# Mutational analysis of a minibinder against ribosomal protein uL4

Target, bacterial large ribosomal subunit protein uL4: MPKVALYNINGEQVGEVELKDEVFGIEPHEHVMHEAVNMQLANQRQGTHDTKTRAEVRGGGRKPWRQKGTGRARAGSSRSPIWRKGGIVFGPHPRDYAISLPKKVRRLALKSALSSKVLDQNIIVLDSLTMDAPKTKDMVRILGNLKADKALVVTATRDLNVEKSARNIEGVKPLKADGVNVYDLLKYTKLVITKDAVAKIEEVLA

Starting 69-residue minibinder: DDDDDEEYEERLYRLAYEYFRLMYRIVQVERRLEEGPSEELEEELEELFEQFEELIERIRRLVEEAENQ

The predicted pose of the binder on its target:
Amino acid sequence: MPKVALYNINGEQVGEVELKDEVFGIEPHEHVMHEAVNMQLANQRQGTHDTKTRAEVRGGGRKPWRQKGTGRARAGSSRSPIWRKGGIVFGPHPRDYAISLPKKVRRLALKSALSSKVLDQNIIVLDSLTMDAPKTKDMVRILGNLKADKALVVTATRDLNVEKSARNIEGVKPLKADGVNVYDLLKYTKLVITKDAVAKIEEVLA
Amino acid sequence: DDDDDEEYEERLYRLAYEYFRLMYRIVQVERRLEEGPSEELEEELEELFEQFEELIERIRRLVEEAENQ
């Protein structure tokens, strides 16, 4: 079971929390590591494993490998909405597909993202995050104490004081536990999450 | 019957892992594009979105096959 430090808002360790393996300690070793290793080896060896040079496909040369440039006008391909200003619109963004995915796929992908935060040591678990009033300055101070400059801040339920305190900080996004998703977990470097939110996520995903 | 379920679950997990890896790469490319324009990265992102749509369709087909079995 992964063990992580439990912090207070002053950045002081006040304990430890054991995280459930099945949510925060997914090891894709059973099924997916097998495939990842095989795919990694196959990708590196795509052309080495068969006798490609003597390959009878030499008769085709490169012609069977259509050059893709033709299927896409250079700057102007608008078969999907065009990328601009750091926003790409090729049709629905991948995060928009998450709702349409089978539940098992969504849950497994979410567990993988959560586990990567633990593996990369990018998870910070707070004992509590209680704010008497919304103050961005206080949230900046708290995140500074935790050394979390690009943070997804997660509470068990919607907390308006936390939300209002965090929403205007560049590189910081407040979420409730029910709103945690793969895209945001990967986009923000640190996961700053309350102990109660961990418990809620484990209850749903375990 | 349990063997069929186990094989289905493994295939579903492989696709879920591909979903996670594609999303990870998409996020990385998007971050780099926010730091500055790159035609090479824009092309990669477009290819990643195409691969993502193909993956979604493969997942849907797998579920449909399992429901018809």

The binder presents two helices to a largely hydrophobic site. Its first helix covers target Val105, Leu108 and Ala109 and a patch formed by Val182, Tyr183 and Leu186. Its second follows target Phe90, Pro94, Tyr97, Leu101 and Pro102. Salt bridges link binder Glu9 to target Lys104 and binder Glu46 to target Arg79.

All structures and binding effects described here are computed, not measured. Each mutant is built on and compared with the incumbent, the best design up to that point.

## Val27Tyr, Glu46Lys and Arg60Phe

This mutant is predicted to bind far worse than the starting design, which is kept. Originally, Val27 rests against target Tyr183, Leu186 and Lys187, Glu46 pairs with target Arg79, and Arg60 hydrogen-bonds to target Ser100. The mutant cannot be placed reliably, so crowding at position 27, charge reversal and loss of the hydrogen bond are only possible causes.

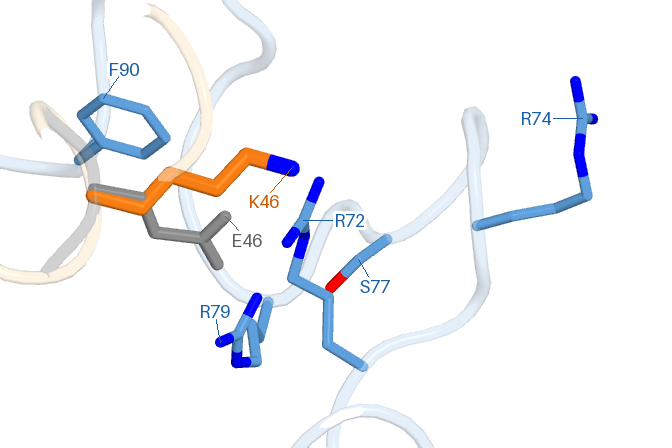
Glu46Lys overlaid on the earlier pose, with the old side chain gray, the new one orange and target residues, including Arg79 and Phe90, blue. Dashes in these pictures mark polar contacts in a single prediction; the text follows the consensus of the predictions, so the two can differ.

## Phe20Gln and Phe49Gln

Predicted affinity decreases, and neither mutation is retained. On the first helix, Gln20 hydrogen-bonds to target Ser112 and the Ala113 backbone but loses the phenylalanine's contact with target Leu186. On the second, Gln49 gives up target Phe90 and Pro94. The new polar bonds apparently do not repay the lost aromatic packing.

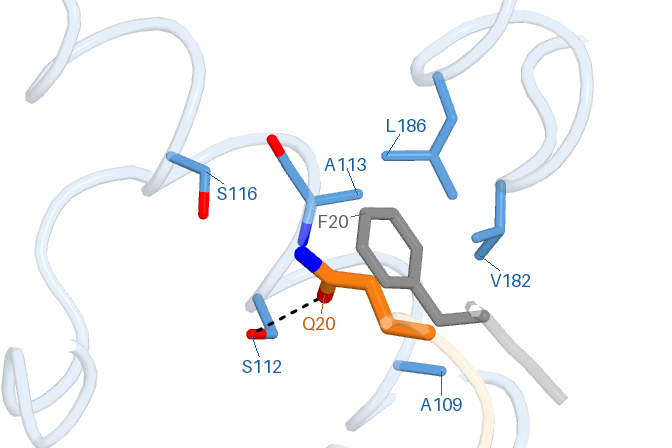
Phe20Gln beside target Ser112, Ala113 and Leu186.

## Ala16Leu and Glu53Arg

Predicted affinity is much higher, and this mutant becomes the incumbent. Glu53, on the second helix, only grazes target Tyr97, whereas Arg53 lies against that ring and hydrogen-bonds to the target Phe90 backbone. Leu16 offers a larger nonpolar surface to target Leu108, although it drops alanine's contact with target Val105.

The binder also shifts, bringing Tyr19 and Phe20 onto target Val182 and breaking the salt bridge to target Lys104. Arginine's reach and improved hydrophobic packing plausibly both contribute, but their shares cannot be separated.

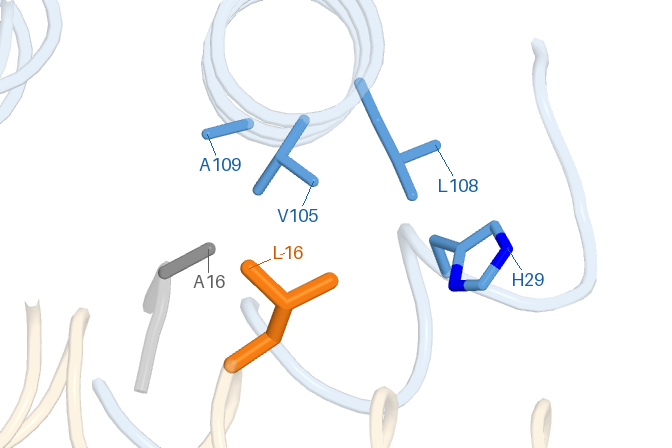
Ala16Leu near target Val105, Leu108 and Ala109.

## Val27Ile, Glu42Tyr and Phe52Leu

The combination is predicted to be neutral and is not adopted. Ile27 adds target Leu186 to valine's contacts, while Leu52 keeps target Pro94 and Tyr97 but loses Ala98. Position 42 exchanges packing against target Ile88 for a glancing approach to Ile82. Small gains and losses may cancel.

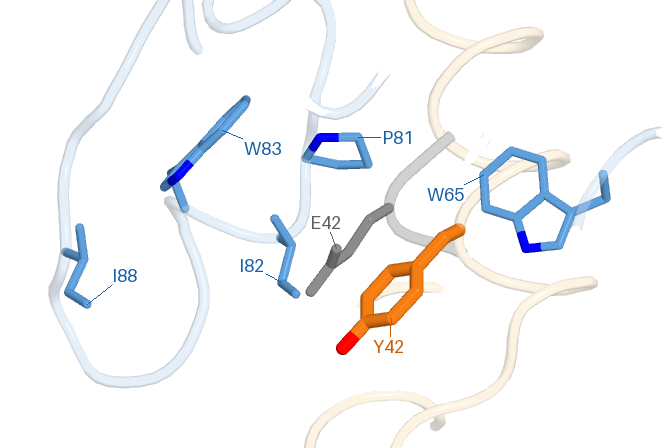
Glu42Tyr with target Ile82, Trp83 and Ile88.

## Leu45Ser, Phe52Gly and Glu57Arg

This set is predicted to be deleterious, so the incumbent stands. Three second-helix interactions disappear: Leu45 with target Trp83 and Phe90, Phe52 with target Pro94, Tyr97 and Ala98, and the hydrogen bond from Glu57 to target Tyr97. Serine and glycine probably leave too little side chain to cover this surface, despite new contacts with target Ile99 as the binder moves.

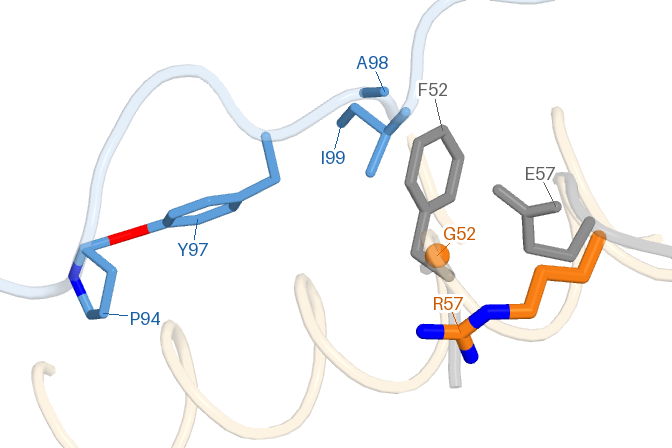
Phe52Gly and Glu57Arg near target Pro94, Tyr97, Ala98 and Ile99.

## Leu16Lys and Phe49Ala

Predicted affinity decreases sharply, and the mutant is discarded. In the incumbent, Leu16 meets target Leu108, and Phe49 covers target Phe90, His93 and Pro94. No dependable complex emerges for the mutant. A charge at one hydrophobic contact and a missing ring at another could loosen both helices at once.

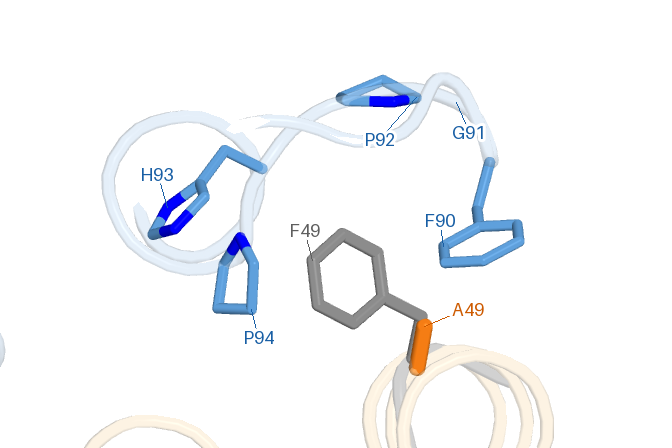
Phe49Ala superimposed on the earlier pose, facing target Phe90, His93 and Pro94.

## Gln28Asn, Glu46Ile and Phe49His

Predicted affinity is essentially unchanged, and the incumbent remains. His49 keeps only target Pro94 of the phenylalanine's partners, and position 46 loses target Phe90. Asn28 stays at the margin, near target Gln44. The histidine ring may preserve enough packing, and a new hydrogen bond from binder Tyr13 to target Glu30 may offset the losses.

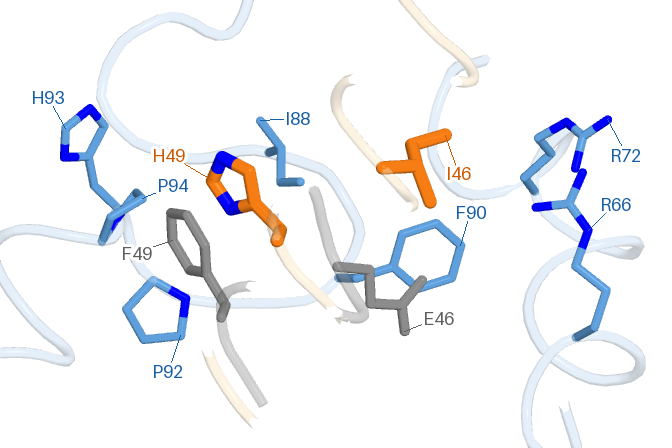
Phe49His and Glu46Ile with target Phe90, His93 and Pro94.

## Glu30Arg, Glu40Leu and Glu43Pro

Together these mutations are predicted to be neutral, and none is kept. Binder Glu30 hydrogen-bonds to target His93 and Tyr183. Arg30 maintains the Tyr183 bond and reaches the target backbone at Val89 and Pro92, suggesting that hydrogen bonding matters more here than the sign of the charge. Binder positions 40 and 43 make little or no contact in either design.

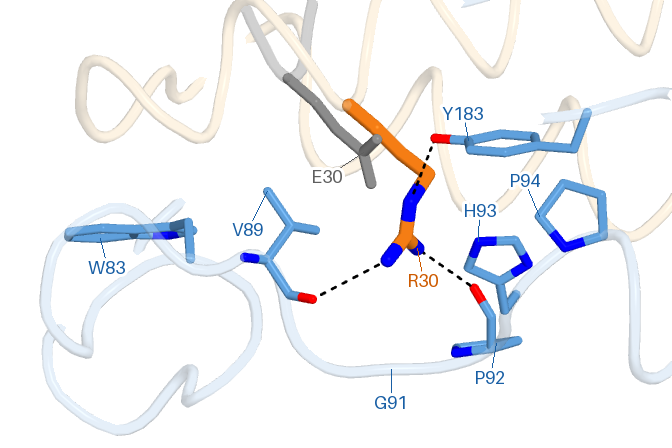
Glu30Arg among target Val89, Pro92, His93 and Tyr183.

## Tyr19Val, Met23Ala and Glu39Leu

The mutant is predicted to bind much worse and is set aside. In the incumbent, Tyr19 contacts target Leu101, Ala109 and Val182, while Met23 spans target Pro94, Val182, Tyr183 and Leu186. Glu39 has no stable partner. The mutant's placement is uncertain, but shortening two central side chains probably hollows out the interface.

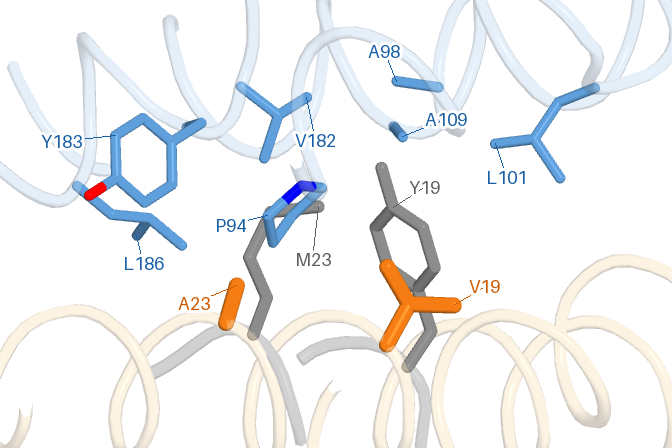
Met23Ala and Tyr19Val with target Pro94, Leu101, Val182 and Leu186.

## Tyr19Phe, Tyr24Arg and Val27Ile

Predicted affinity increases, and all three first-helix mutations pass into the new incumbent. Phe19 keeps target Leu101 and Val182 and trades Ala109 for Ala98. Arg24 holds target Leu186 but releases Gln40, and Ile27 gains target Leu186. The binder resettles with Tyr13 and Tyr17 against target Met33.

Removing a hydroxyl from nonpolar surroundings may help. Val27Ile also appears in an earlier neutral mutant, however, and no single mutation can be credited.

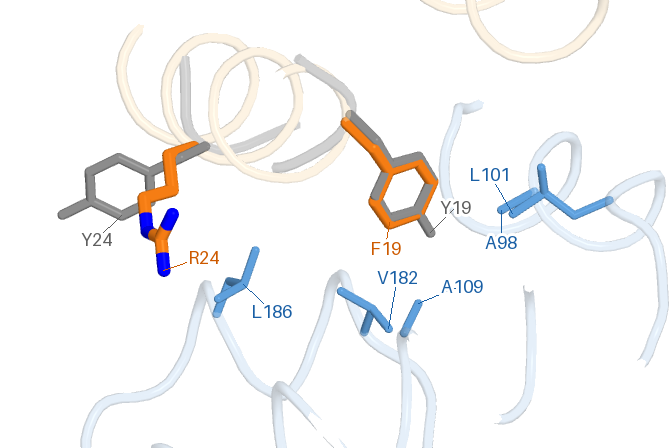
Tyr19Phe and Tyr24Arg near target Ala98, Leu101, Val182 and Leu186, with the old binder overlaid on the new pose.

## Ile27Leu, Arg31Glu and Phe52Tyr

Predicted affinity is lower, leaving the incumbent in place. Leu27 has the same partners as isoleucine, but Glu31 loses arginine's hydrogen bond to the target Lys187 backbone. Tyr52 gains a bond to the target Pro94 backbone while losing Ala98, and binder Glu57 no longer bonds to target Tyr97. Glutamate cannot replace arginine as a hydrogen-bond donor, which may explain part of the decline.

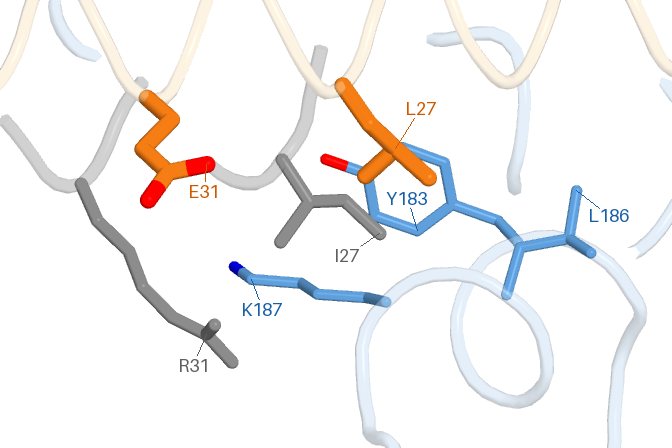
Ile27Leu and Arg31Glu beside target Tyr183, Leu186 and Lys187.

## Ile56Phe and Arg60His

The pair is predicted to be deleterious and is dropped. Both second-helix positions keep their partners, target Tyr97 and Leu101 for Phe56 and target Pro102 for His60, and both now engage target Ser100. The binder moves, however, separating Phe52 from target Ala98 and breaking the bond between Glu57 and target Tyr97. The rings may gain local contact at the expense of the fit along the helix.

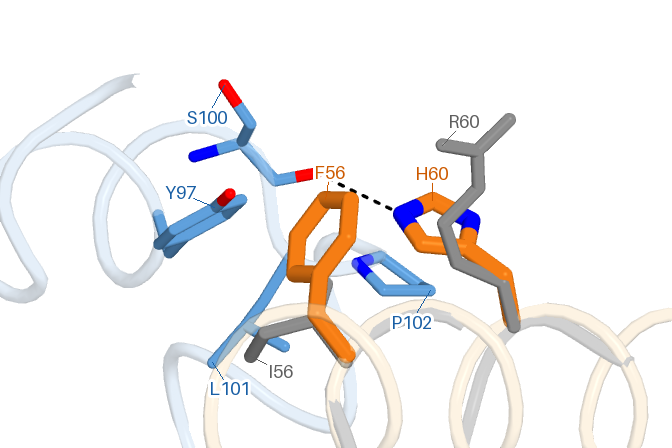
Ile56Phe and Arg60His near target Tyr97, Ser100, Leu101 and Pro102, with the old binder superimposed on the new pose.

## Phe20Tyr and Glu47Tyr

This mutant is predicted to bind about as well as the incumbent, which is retained. Tyr20 preserves packing against target Ala109, Val182 and Leu186, loses Ser112 and hydrogen-bonds to the Ala109 backbone. Position 47 loses only marginal contact with target Arg54 and Val57. Conserving the ring at position 20 probably accounts for the tolerance.

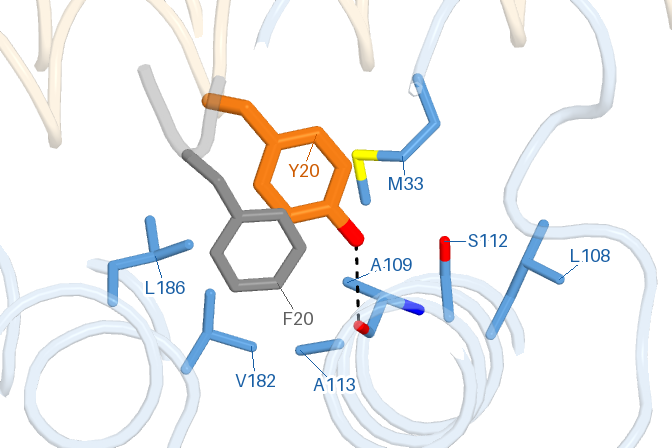
Phe20Tyr among target Ala109, Ser112, Val182 and Leu186.

## Leu33Tyr and Glu46Arg

The predicted effect is neutral, and neither mutation is carried forward. Tyr33 reaches target Trp83, where leucine has no lasting contact, and Arg46 lies against target Phe90 as glutamate does. This tolerance of a positive charge cautions against blaming Glu46Lys alone for the earlier loss, although the starting salt bridge to target Arg79 is already absent here.

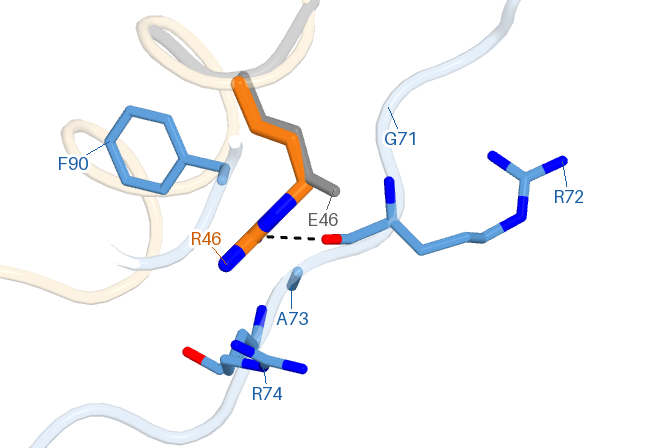
Glu46Arg near target Arg72, Arg74 and Phe90, with the old binder laid over the new pose.

## Arg21Tyr and Ile59Val

Predicted affinity stays about the same, so the incumbent is unchanged. Tyr21 finds target Leu41 from a previously unengaged position, and the smaller Val59 still meets target Leu101 and Val105. Elsewhere, new contacts form with target Ser100, but binder Arg31 approaches target Lys150, and repulsion may offset the gains.

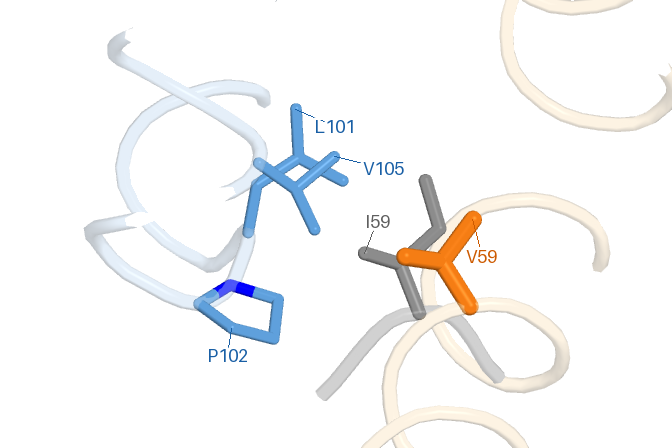
Ile59Val beside target Leu101, Pro102 and Val105.

## The resulting design and the target's preferences

The best design carries Ala16Leu, Tyr19Phe, Tyr24Arg, Val27Ile and Glu53Arg. It is predicted to bind far better than the starting design, and its interface is modelled with confidence.

Final sequence: DDDDDEEYEERLYRLLYEFFRLMRRIIQVERRLEEGPSEELEEELEELFEQFRELIERIRRLVEEAENQ

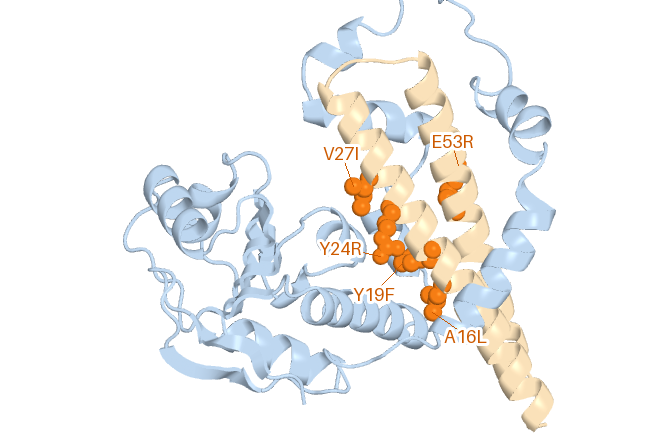
The final complex, with the target pale blue, the binder pale orange and side chains that differ from the start as orange spheres.

Because every mutant combines mutations, preferences at single positions are inferences. On the binder's first helix, the predictions favor a continuous hydrophobic face: leucine at 16 against target Leu108, aromatic rings at 19 and 20 around target Val182, methionine at 23 between target Pro94 and Leu186, and isoleucine or valine at 27. Long polar side chains border this face, with glutamate or arginine at 30 bonding to target Tyr183 and arginine at 31 to the target Lys187 backbone.

On the second helix, they favor a ring at 49 and phenylalanine or leucine at 52, both over target Pro94. Arginine at 53 and glutamate at 57 engage target Tyr97, while aliphatic residues at 56 and 59 cover target Leu101.

The predictions disfavor very small side chains at binder positions 23, 49 and 52, valine at 19, lysine at 16, and glutamine in place of the rings at 20 and 49. Added bulk also calls for caution, since rings at 27, 56 and 60 occur only in mutants with lower predicted affinity. Extra contacts at the rim, as at binder positions 21 and 33, bring no evident predicted gain.